The target is a fungal-type protein kinase domain-containing protein from Agaricomycetes, and the sequence used here may be just one domain of it.

Target sequence: MAEWPLHVTQSFNSAAASDPAGTDSSVLYGPYTRLLCNLFSFDGPYEVLPQYQIQGDSINVTTIFVIELQRRPVFWMEVNPSASFRFSSKRKEADSQMRKRVADMRVNLAIPVLHGVSAFGTRLCFYRYDARSQELTPHRILAHPTLVTEFAPTDNWNCDLLQADGAQRLKQVVEEVKEMCSQIQPLA

The binder is a helical minibinder of 68 residues.

Starting design: MKTTEEKLKEILKEISKLKTKKEIKKALVKYLKEYAEDQEIGDVLYFIYHILYIEGAKEAVKYAKKLL

A model of the two together, with the target as the first chain:
């Protein structure tokens, strides 16, 4: 079952109502913040860190989240507008961004497997980088050999966090992350 | 009975008097648990939490005062 606390599911419902066209991932900042703070309890040792940009007097947060333990990445999530999912170019760009993030984070890992999630709205693709083997799944989305990119696969994003299977899979991945983190030297 | 806006202003006033990251985080954790089902209060407090983490205690307090 997709068993989330009510305040999490209501936040996703409110975001969907506020942007029915699904073109603005910024409406997903609140829901995903609540989701991640539920999964990685914000009063515990984890830090949920949106990427951000400072523009003059304001801080512009994105829907790219890195979870850190002791300032080292242990999990990440990149959220894209749901409407972008239909475009192969957007799926290819999302895959490229996930792989760039792995390259940035792998130099400072505390745990042997870095898990991440690419989302379009609430539709999820699970990424897994094993530092021991240096294997990253899923396989890279390649440019079509005929210069047309309409064949970027859709089935990598194969579950939804608001459905039972997507919720269970996300919870299982997070529990795996926490188990690996529990094997690091405990803090005082 | 207090309105959502009245509750939020009381929280912001408390946060505005705090000085350290530890104090502000403790208040945010408390109120996010207490008002878990209030989306308006939650949105504000989660944003202050991220400012606290990104910029520090001074900027989090500055933002809280801006909303008062």
């Amino acid at each position: 079952m997709a068993e989330w606390p009510l305040h999490v599911t209501q936040s996703f419902n409110s975001a969907a109502a506020s942007d029915p066209a699904g073109t603005d991932s910024s409406v997903l900042y609140g829901p995903y913040t609540r989701l991640l703070c539920n999964l990685f309890s914000f009063d515990g040792p984890y830090e949920v860190l949106p990427q951000y940009q400072i523009q003059g007097d304001s801080i512009n947060v994105t829907t790219i989240f890195v979870i850190e333990l002791q300032r080292r990445p242990v999990f990440w999530m990149e959220v894209n507008p749901s409407a972008s999912f239909r475009f192969s170019s957007k799926r290819k760009e999302a895959d490229s961004q996930m792989r760039k993030r792995v390259a940035d984070m792998r130099v400072n890992l505390a745990i042997p497997v870095l898990h991440g999630v690419s989302a379009f709205g609430t539709r999820l693709c699970f990424y897994r980088y094993d530092a021991r083997s240096q294997e990253l799944t899923p396989h890279r989305i390649l440019a079509h050999p005929t210069l047309v990119t309409e064949f970027a696969p859709t089935d990598n994003w194969n579950c939804d966090l608001l459905q039972a299977d997507g919720a269970q899979r996300l919870k299982q991945v997070v529990e795996e992350v926490k188990e690996m983190c529990s094997q690091i030297q405990p803090l005082a | 009975m207090k309105t959502t806006e009245e509750k939020l202003k009381e929280i912001l006033k408390e946060i505005s008097k705090l000085k350290t990251k530890k104090e502000i985080k403790k208040a945010l954790v408390k109120y996010l648990k207490e008002y878990a089902e209030d989306q308006e209060i939650g949105d504000v407090l989660y944003f202050i939490y991220h400012i606290l983490y990104i910029e520090g205690a001074k900027e989090a307090v500055k933002y809280a005062k801006k909303l008062l």

The site on the target combines helices bearing His7, Tyr29, Thr33 and Arg34, a loop bearing Phe42 and Asp43, and a strand running from Glu47 to Tyr52. The starting design meets it with its second and third helices. All structures and binding changes here come from computation, and none has been measured in the lab. Mutations always refer to binder residues.

## Variant 1: Lys25Tyr/Lys33Glu

There is reason to expect that Lys25Tyr/Lys33Glu makes binding much weaker. In the starting design, Lys25 only grazes the target's Phe42 and Gly44, while Lys33 forms a salt bridge with the target's Asp43. The variant cannot be placed reliably on the target. Glutamate would put a negative charge beside that aspartate, a plausible cause, though the tyrosine may contribute.

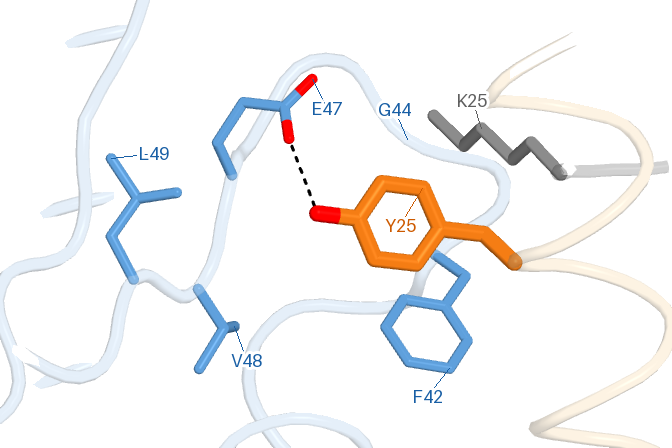
Lys25Tyr near target Phe42, Gly44 and Glu47, with the old side chain gray, the new one orange and target residues blue. Throughout, dashed lines are the polar contacts of just the one model drawn; the description keeps to bonds found in a majority of the models.

## Variant 2: Tyr46Phe/Glu55Arg

Binding-wise, Tyr46Phe/Glu55Arg is predicted to be essentially unchanged. Phenylalanine keeps the tyrosine's contacts with target Thr33, Arg34 and Cys37 and adds Phe42, suggesting that the hydroxyl is dispensable here. Position 55 rests against target Ile59 with either charge. New polar contacts elsewhere, including a salt bridge from binder Lys25 to target Glu47, bring no net gain, and the starting design stays.

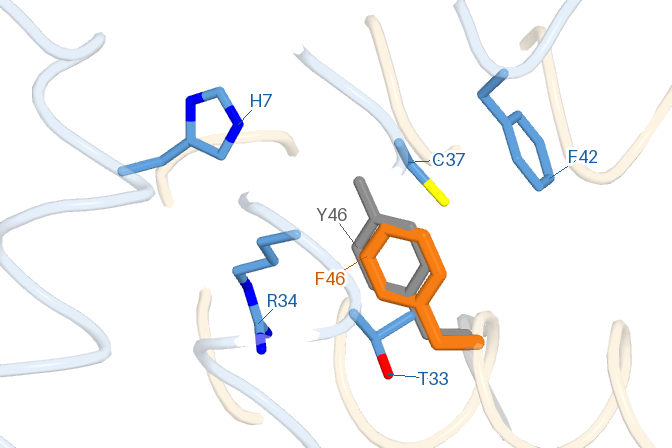
Tyr46Phe with target Thr33, Arg34, Cys37 and Phe42.

## Variant 3: Lys33Asn/Phe47Trp

For binding to the target, Lys33Asn/Phe47Trp is predicted to be detrimental, and its placement is uncertain. Neutral asparagine cannot reproduce the salt bridge to target Asp43. Tryptophan may also be too bulky where Phe47 lies against target Tyr29 and Val61. Either could explain the loss.

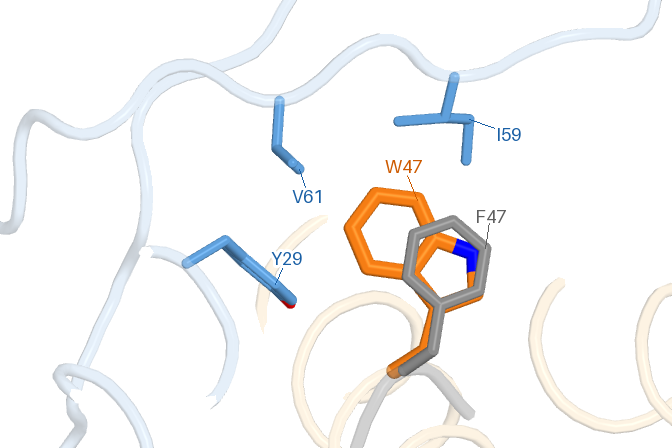
Phe47Trp with target Tyr29, Ile59 and Val61.

## Variant 4: Ala27Leu/Phe47His/His50Thr

The Ala27Leu/Phe47His/His50Thr variant is modelled as a much stronger binder than the best design so far. Position 27 has no lasting target contact before or after. His47 keeps the phenylalanine's contact with target Tyr29 but lets go of Val61. At position 50, histidine hydrogen-bonds to target Tyr29, whereas threonine bonds to Thr33 while still touching Tyr29 and Pro50.

The binder also shifts. Its Lys25 gains a salt bridge to target Glu47, its Ala36 and Glu37 reach target His7, and its Ile51 leaves target Ile59. Smaller side chains at 47 and 50 may let the third helix settle more snugly, although no mutation is tested alone. All three are carried forward.

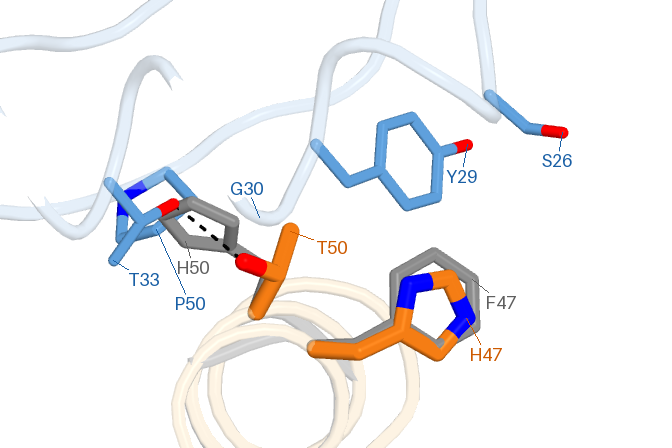
His50Thr and Phe47His with target Tyr29, Thr33 and Pro50, the old binder laid onto the new pose.

## Variant 5: Lys7Ile/Leu67Asn

In complex with the target, Lys7Ile/Leu67Asn is expected to reduce affinity sharply. Neither position, in the first and fourth helices respectively, holds a contact with the target before or after. The backbone hydrogen bond of binder Ala36 moves from target His7 to Arg34, but the contacts do not explain so large a loss.

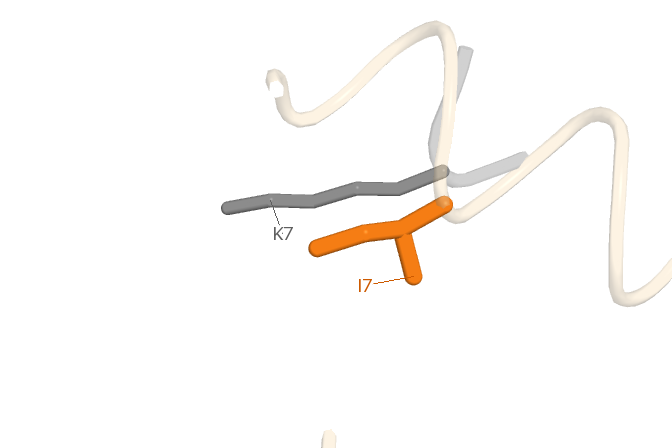
Lys7Ile, with no target residue close enough to draw.

## Variant 6: Gln39Asn/Thr50Met

The prediction for Gln39Asn/Thr50Met is a large setback, with no dependable binding position. In the best design so far, Gln39 hydrogen-bonds to target Ser14 and the backbone of Gln10, and asparagine may be too short to do so. Methionine removes the hydroxyl that Thr50 offers target Thr33 and brings a longer chain between Tyr29 and Pro50.

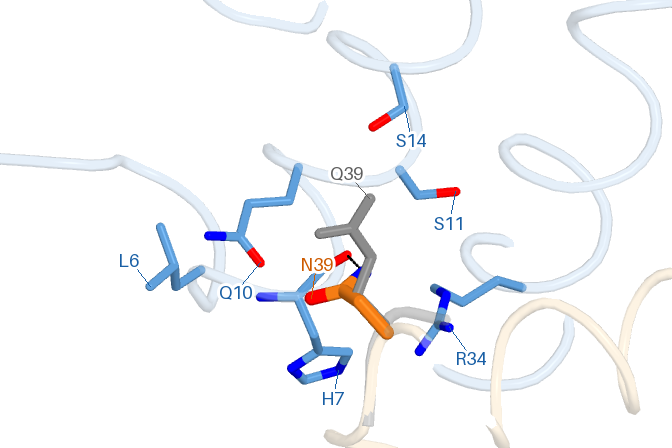
Gln39Asn with target His7, Gln10, Ser14 and Arg34.

## Variant 7: Tyr46Phe/His47Gln/Tyr53Glu

We can expect Tyr46Phe/His47Gln/Tyr53Glu to weaken binding. Phe46 keeps most of the tyrosine's contacts but loses target Phe42. Gln47 trades contact with target Tyr29 for hydrogen bonds to the backbone of Ser26 and Gly30. Glu53 still touches target Pro50 but gives up the tyrosine's contact with Leu49 and hydrogen bond to Glu47. The salt bridge from binder Lys33 also disappears.

Since Tyr46Phe was tolerated in variant 2, suspicion falls more on the other mutations, particularly the new negative charge near target Glu47.

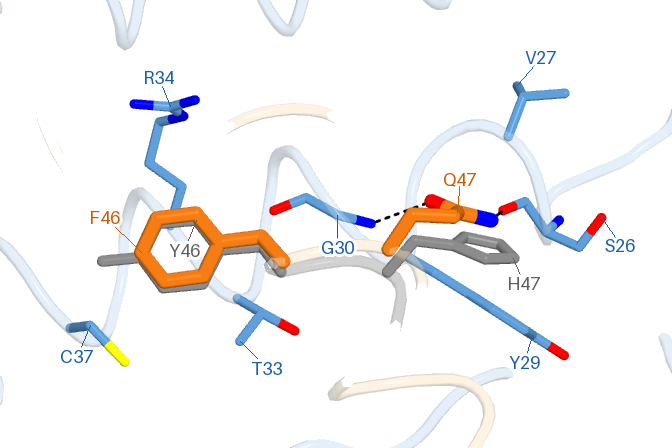
Tyr46Phe and His47Gln with target Ser26, Tyr29, Gly30 and Thr33.

## Variant 8: Thr4Ser/Leu67Asn

In predicted binding, the Thr4Ser/Leu67Asn variant is improved. Neither position engages the target with its old or new side chain. Elsewhere, binder Gln39 exchanges its hydrogen bond to target Ser14 for one to the His7 backbone, and binder Tyr49 takes over contact with target Phe42 from Tyr46.

Variant 5 shares both Leu67Asn and the switch of binder Ala36 to target Arg34, so neither accounts for the gain by itself. The effect is presumably indirect. Both mutations are carried forward.

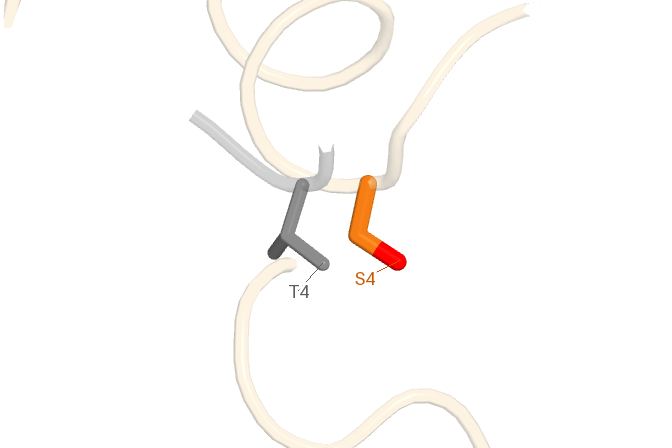
Thr4Ser, with no target residue close enough to draw.

## Variant 9: Glu37Gln/Tyr49Ser/Tyr53Trp

Glu37Gln/Tyr49Ser/Tyr53Trp is computed to be highly detrimental to binding, and no trustworthy complex emerges. Before mutation, Glu37 touches target His7, while Tyr49 covers target Thr33, Phe42 and Pro50 and hydrogen-bonds to the Val48 backbone. Serine is too small to fill that space. Tryptophan stays aromatic but lacks the hydroxyl with which Tyr53 can bond to target Glu47.

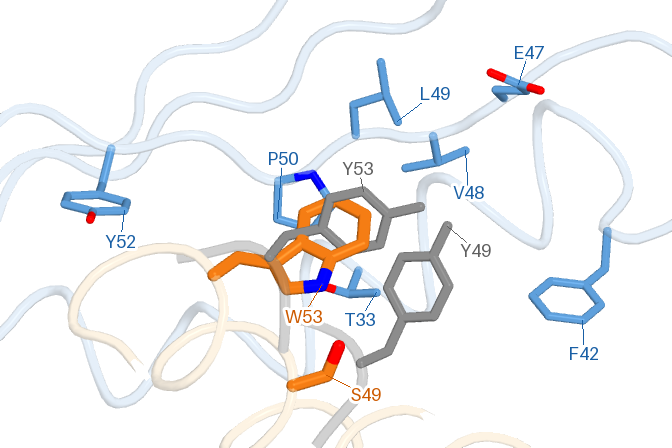
Tyr53Trp and Tyr49Ser with target Thr33, Phe42, Glu47 and Pro50.

## Variant 10: Tyr46Met/Tyr53Arg

The Tyr46Met/Tyr53Arg variant is predicted to bind far more weakly than the best design so far. It adopts a different pose. Position 46 leaves target Gly30, Thr33, Arg34 and Cys37 for Tyr52 and Ile59. Arg53 lies against target Tyr29, although its charge might have suited Glu47. This suggests that one or both tyrosine rings help fix the binder's orientation.

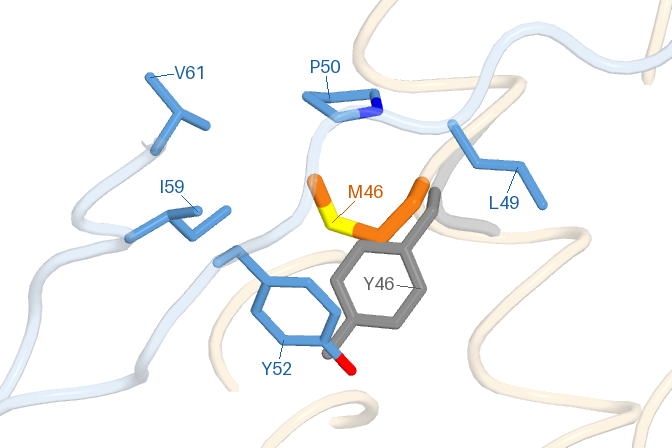
Tyr46Met with target Tyr52 and Ile59, the old binder laid onto the new pose.

## Variant 11: Lys25Glu/Leu32Phe/Tyr49Met

Lys25Glu/Leu32Phe/Tyr49Met should greatly reduce affinity, according to a prediction that leaves the pose unresolved. Glu25 would turn the salt bridge with target Glu47 into a repulsion. Phenylalanine adds bulk where Leu32 meets target Phe42, and methionine offers neither the ring of Tyr49 nor its hydrogen bond to the target strand.

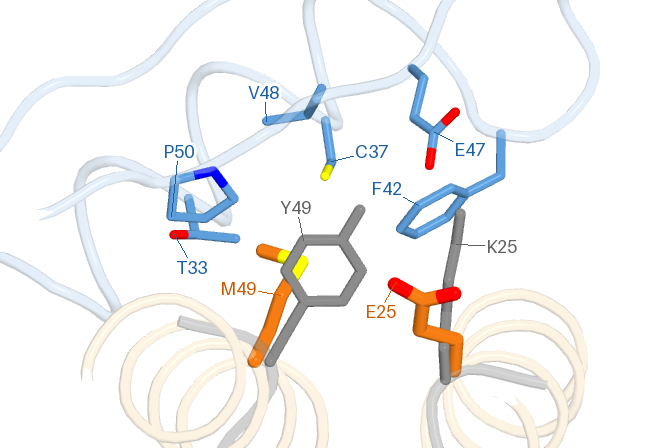
Tyr49Met and Lys25Glu with target Phe42, Glu47 and Val48, the variant laid onto the earlier design's pose.

## Variant 12: Leu32Glu/Tyr46His/Tyr53Phe

Leu32Glu/Tyr46His/Tyr53Phe amounts to a major predicted setback, with no credible docking. Glu32 would press a charge against the nonpolar ring of target Phe42. His46 offers a smaller, more polar ring to the target helix around Thr33, and Phe53 cannot hydrogen-bond to target Glu47. Their individual costs cannot be separated.

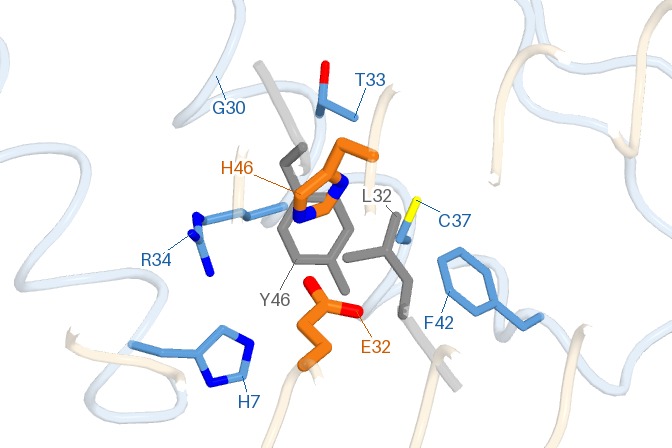
Tyr46His and Leu32Glu with target Thr33, Arg34, Cys37 and Phe42.

## Variant 13: Leu32Arg/Gln39Ala/Asp43Asn

There is reason to expect much weaker binding from Leu32Arg/Gln39Ala/Asp43Asn, whose position on the target is uncertain. Arginine again puts a charge beside target Phe42, this time a positive one. Alanine removes the amide that Gln39 extends to target His7. Asparagine preserves the shape of binder Asp43 but lacks the charge for its salt bridge with target Arg34.

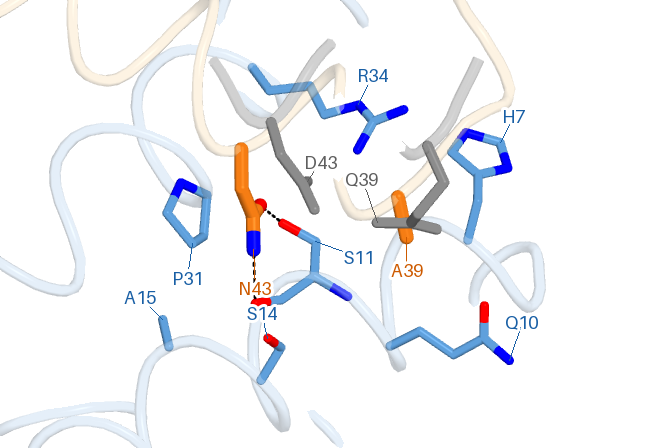
Gln39Ala and Asp43Asn with target His7, Gln10 and Arg34.

## Variant 14: Tyr49Leu/Thr50Asn

Modelled binding is severely impaired in Tyr49Leu/Thr50Asn, and the new contacts cannot be read reliably. Leucine is hydrophobic but cannot reach the backbone of target Val48 with a hydrogen bond as Tyr49 does. Thr50 bonds to target Thr33 and the Tyr29 backbone. Asparagine is polar too, but its different shape may fit poorly against target Tyr29 and Pro50.

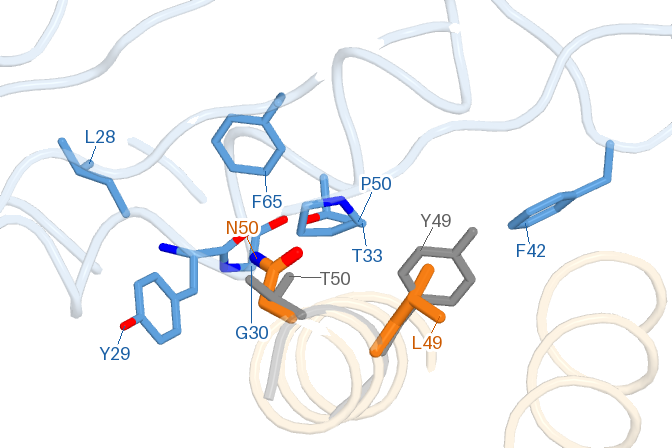
Thr50Asn and Tyr49Leu with target Tyr29, Thr33, Phe42 and Pro50, the variant laid onto the earlier design's pose.

## Variant 15: Asp43Met/Ile54Thr

For binding, Asp43Met/Ile54Thr is predicted to be very harmful, leaving no well-defined complex. Methionine cannot form the salt bridge to target Arg34. Ile54 nestles against target Tyr29, Pro50, Gln51 and Tyr52, and the smaller, polar threonine would probably cover this largely nonpolar patch less well.

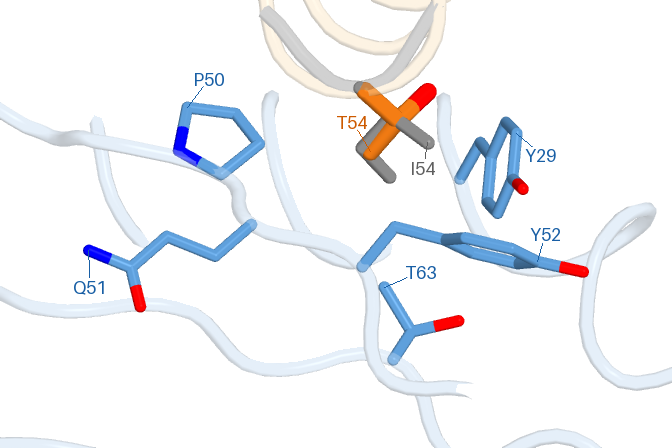
Ile54Thr with target Tyr29, Pro50, Gln51 and Tyr52, the variant laid onto the earlier design's pose.

## Variant 16: Leu32Glu/Ile51Val/Tyr53Leu

The Leu32Glu/Ile51Val/Tyr53Leu variant is modelled as a far weaker binder than the best design so far, again without a reliable pose. Ile51 only brushes target Tyr29, so valine seems the mildest change. Likelier causes are the charge beside target Phe42 and the loss of Tyr53, whose ring lies over target Leu49 and Pro50 and whose hydroxyl reaches Glu47.

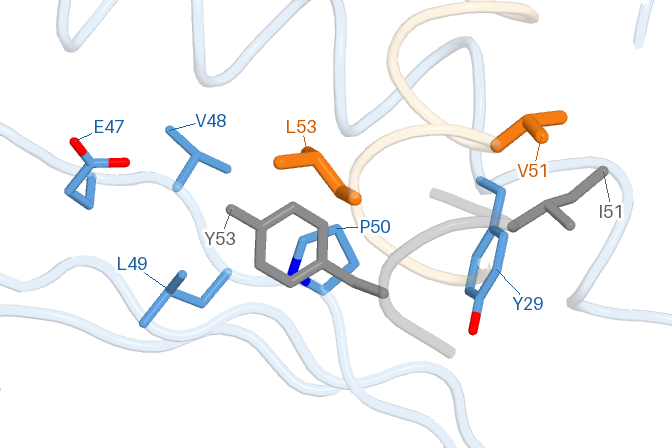
Tyr53Leu and Ile51Val with target Tyr29, Glu47, Leu49 and Pro50.

## Variant 17: Glu37Asp/Asp38Ser/Gln39Asp

Glu37Asp/Asp38Ser/Gln39Asp is expected to lower affinity greatly, and its placement remains unclear. Binder Glu37 and Gln39 both reach target His7, while Asp38 only skims target Arg34. All three side chains become shorter. Aspartate at 39 also cannot donate the glutamine's hydrogen bond to the His7 backbone, which may contribute.

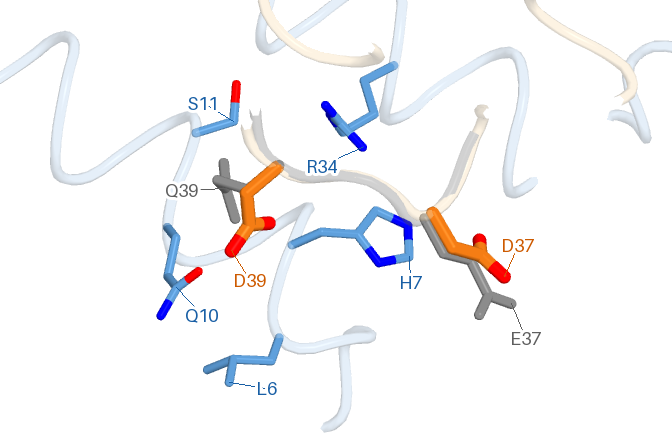
Gln39Asp and Glu37Asp with target His7, Gln10 and Arg34.

## The final design

The best design overall is variant 8, which carries Thr4Ser/Ala27Leu/Phe47His/His50Thr/Leu67Asn. It is predicted to bind much more strongly than the starting design, and its interface is modelled with confidence.

Final sequence: MKTSEEKLKEILKEISKLKTKKEIKKLLVKYLKEYAEDQEIGDVLYHIYTILYIEGAKEAVKYAKKNL

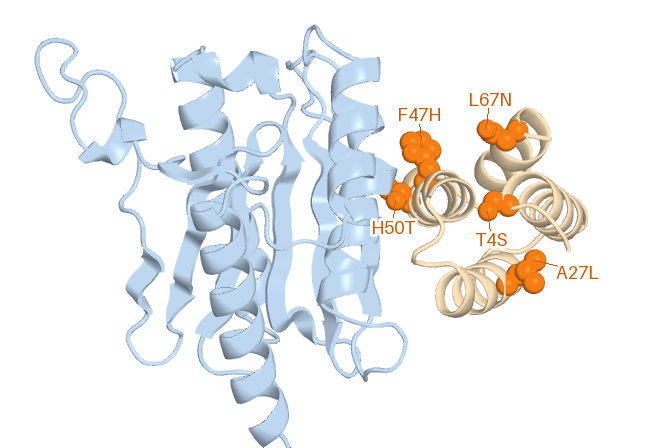
The final complex, with the target pale blue, the binder pale orange and side chains that differ from the start as orange spheres.

Every variant combines mutations, so preferences at single positions remain inferences. The predictions favor a third helix that lays aromatic rings along the target: binder Tyr46 over the helix around Thr33, Tyr49 between Phe42 and Pro50, and Tyr53 along the strand. Phenylalanine appears tolerable at 46, while the hydroxyls at 49 and 53 have hydrogen-bond partners. Beside target Tyr29, the favored combination is histidine at 47, a compact threonine at 50 and a hydrophobic isoleucine at 54.

Around this core, the predictions favor nonpolar binder residues at 29 and 32 against target Phe42, and glutamine at 39 reaching target His7. They also favor matched charges, pairing binder Lys25 with target Glu47, binder Lys33 with target Asp43, and binder Asp43 with target Arg34. The changes to avoid are reversing or removing those charges, placing a charge at 32, shortening Gln39, enlarging Thr50 and stripping the rings from the interface tyrosines. Even positions away from the target can move the prediction in either direction, so changes there need checking too.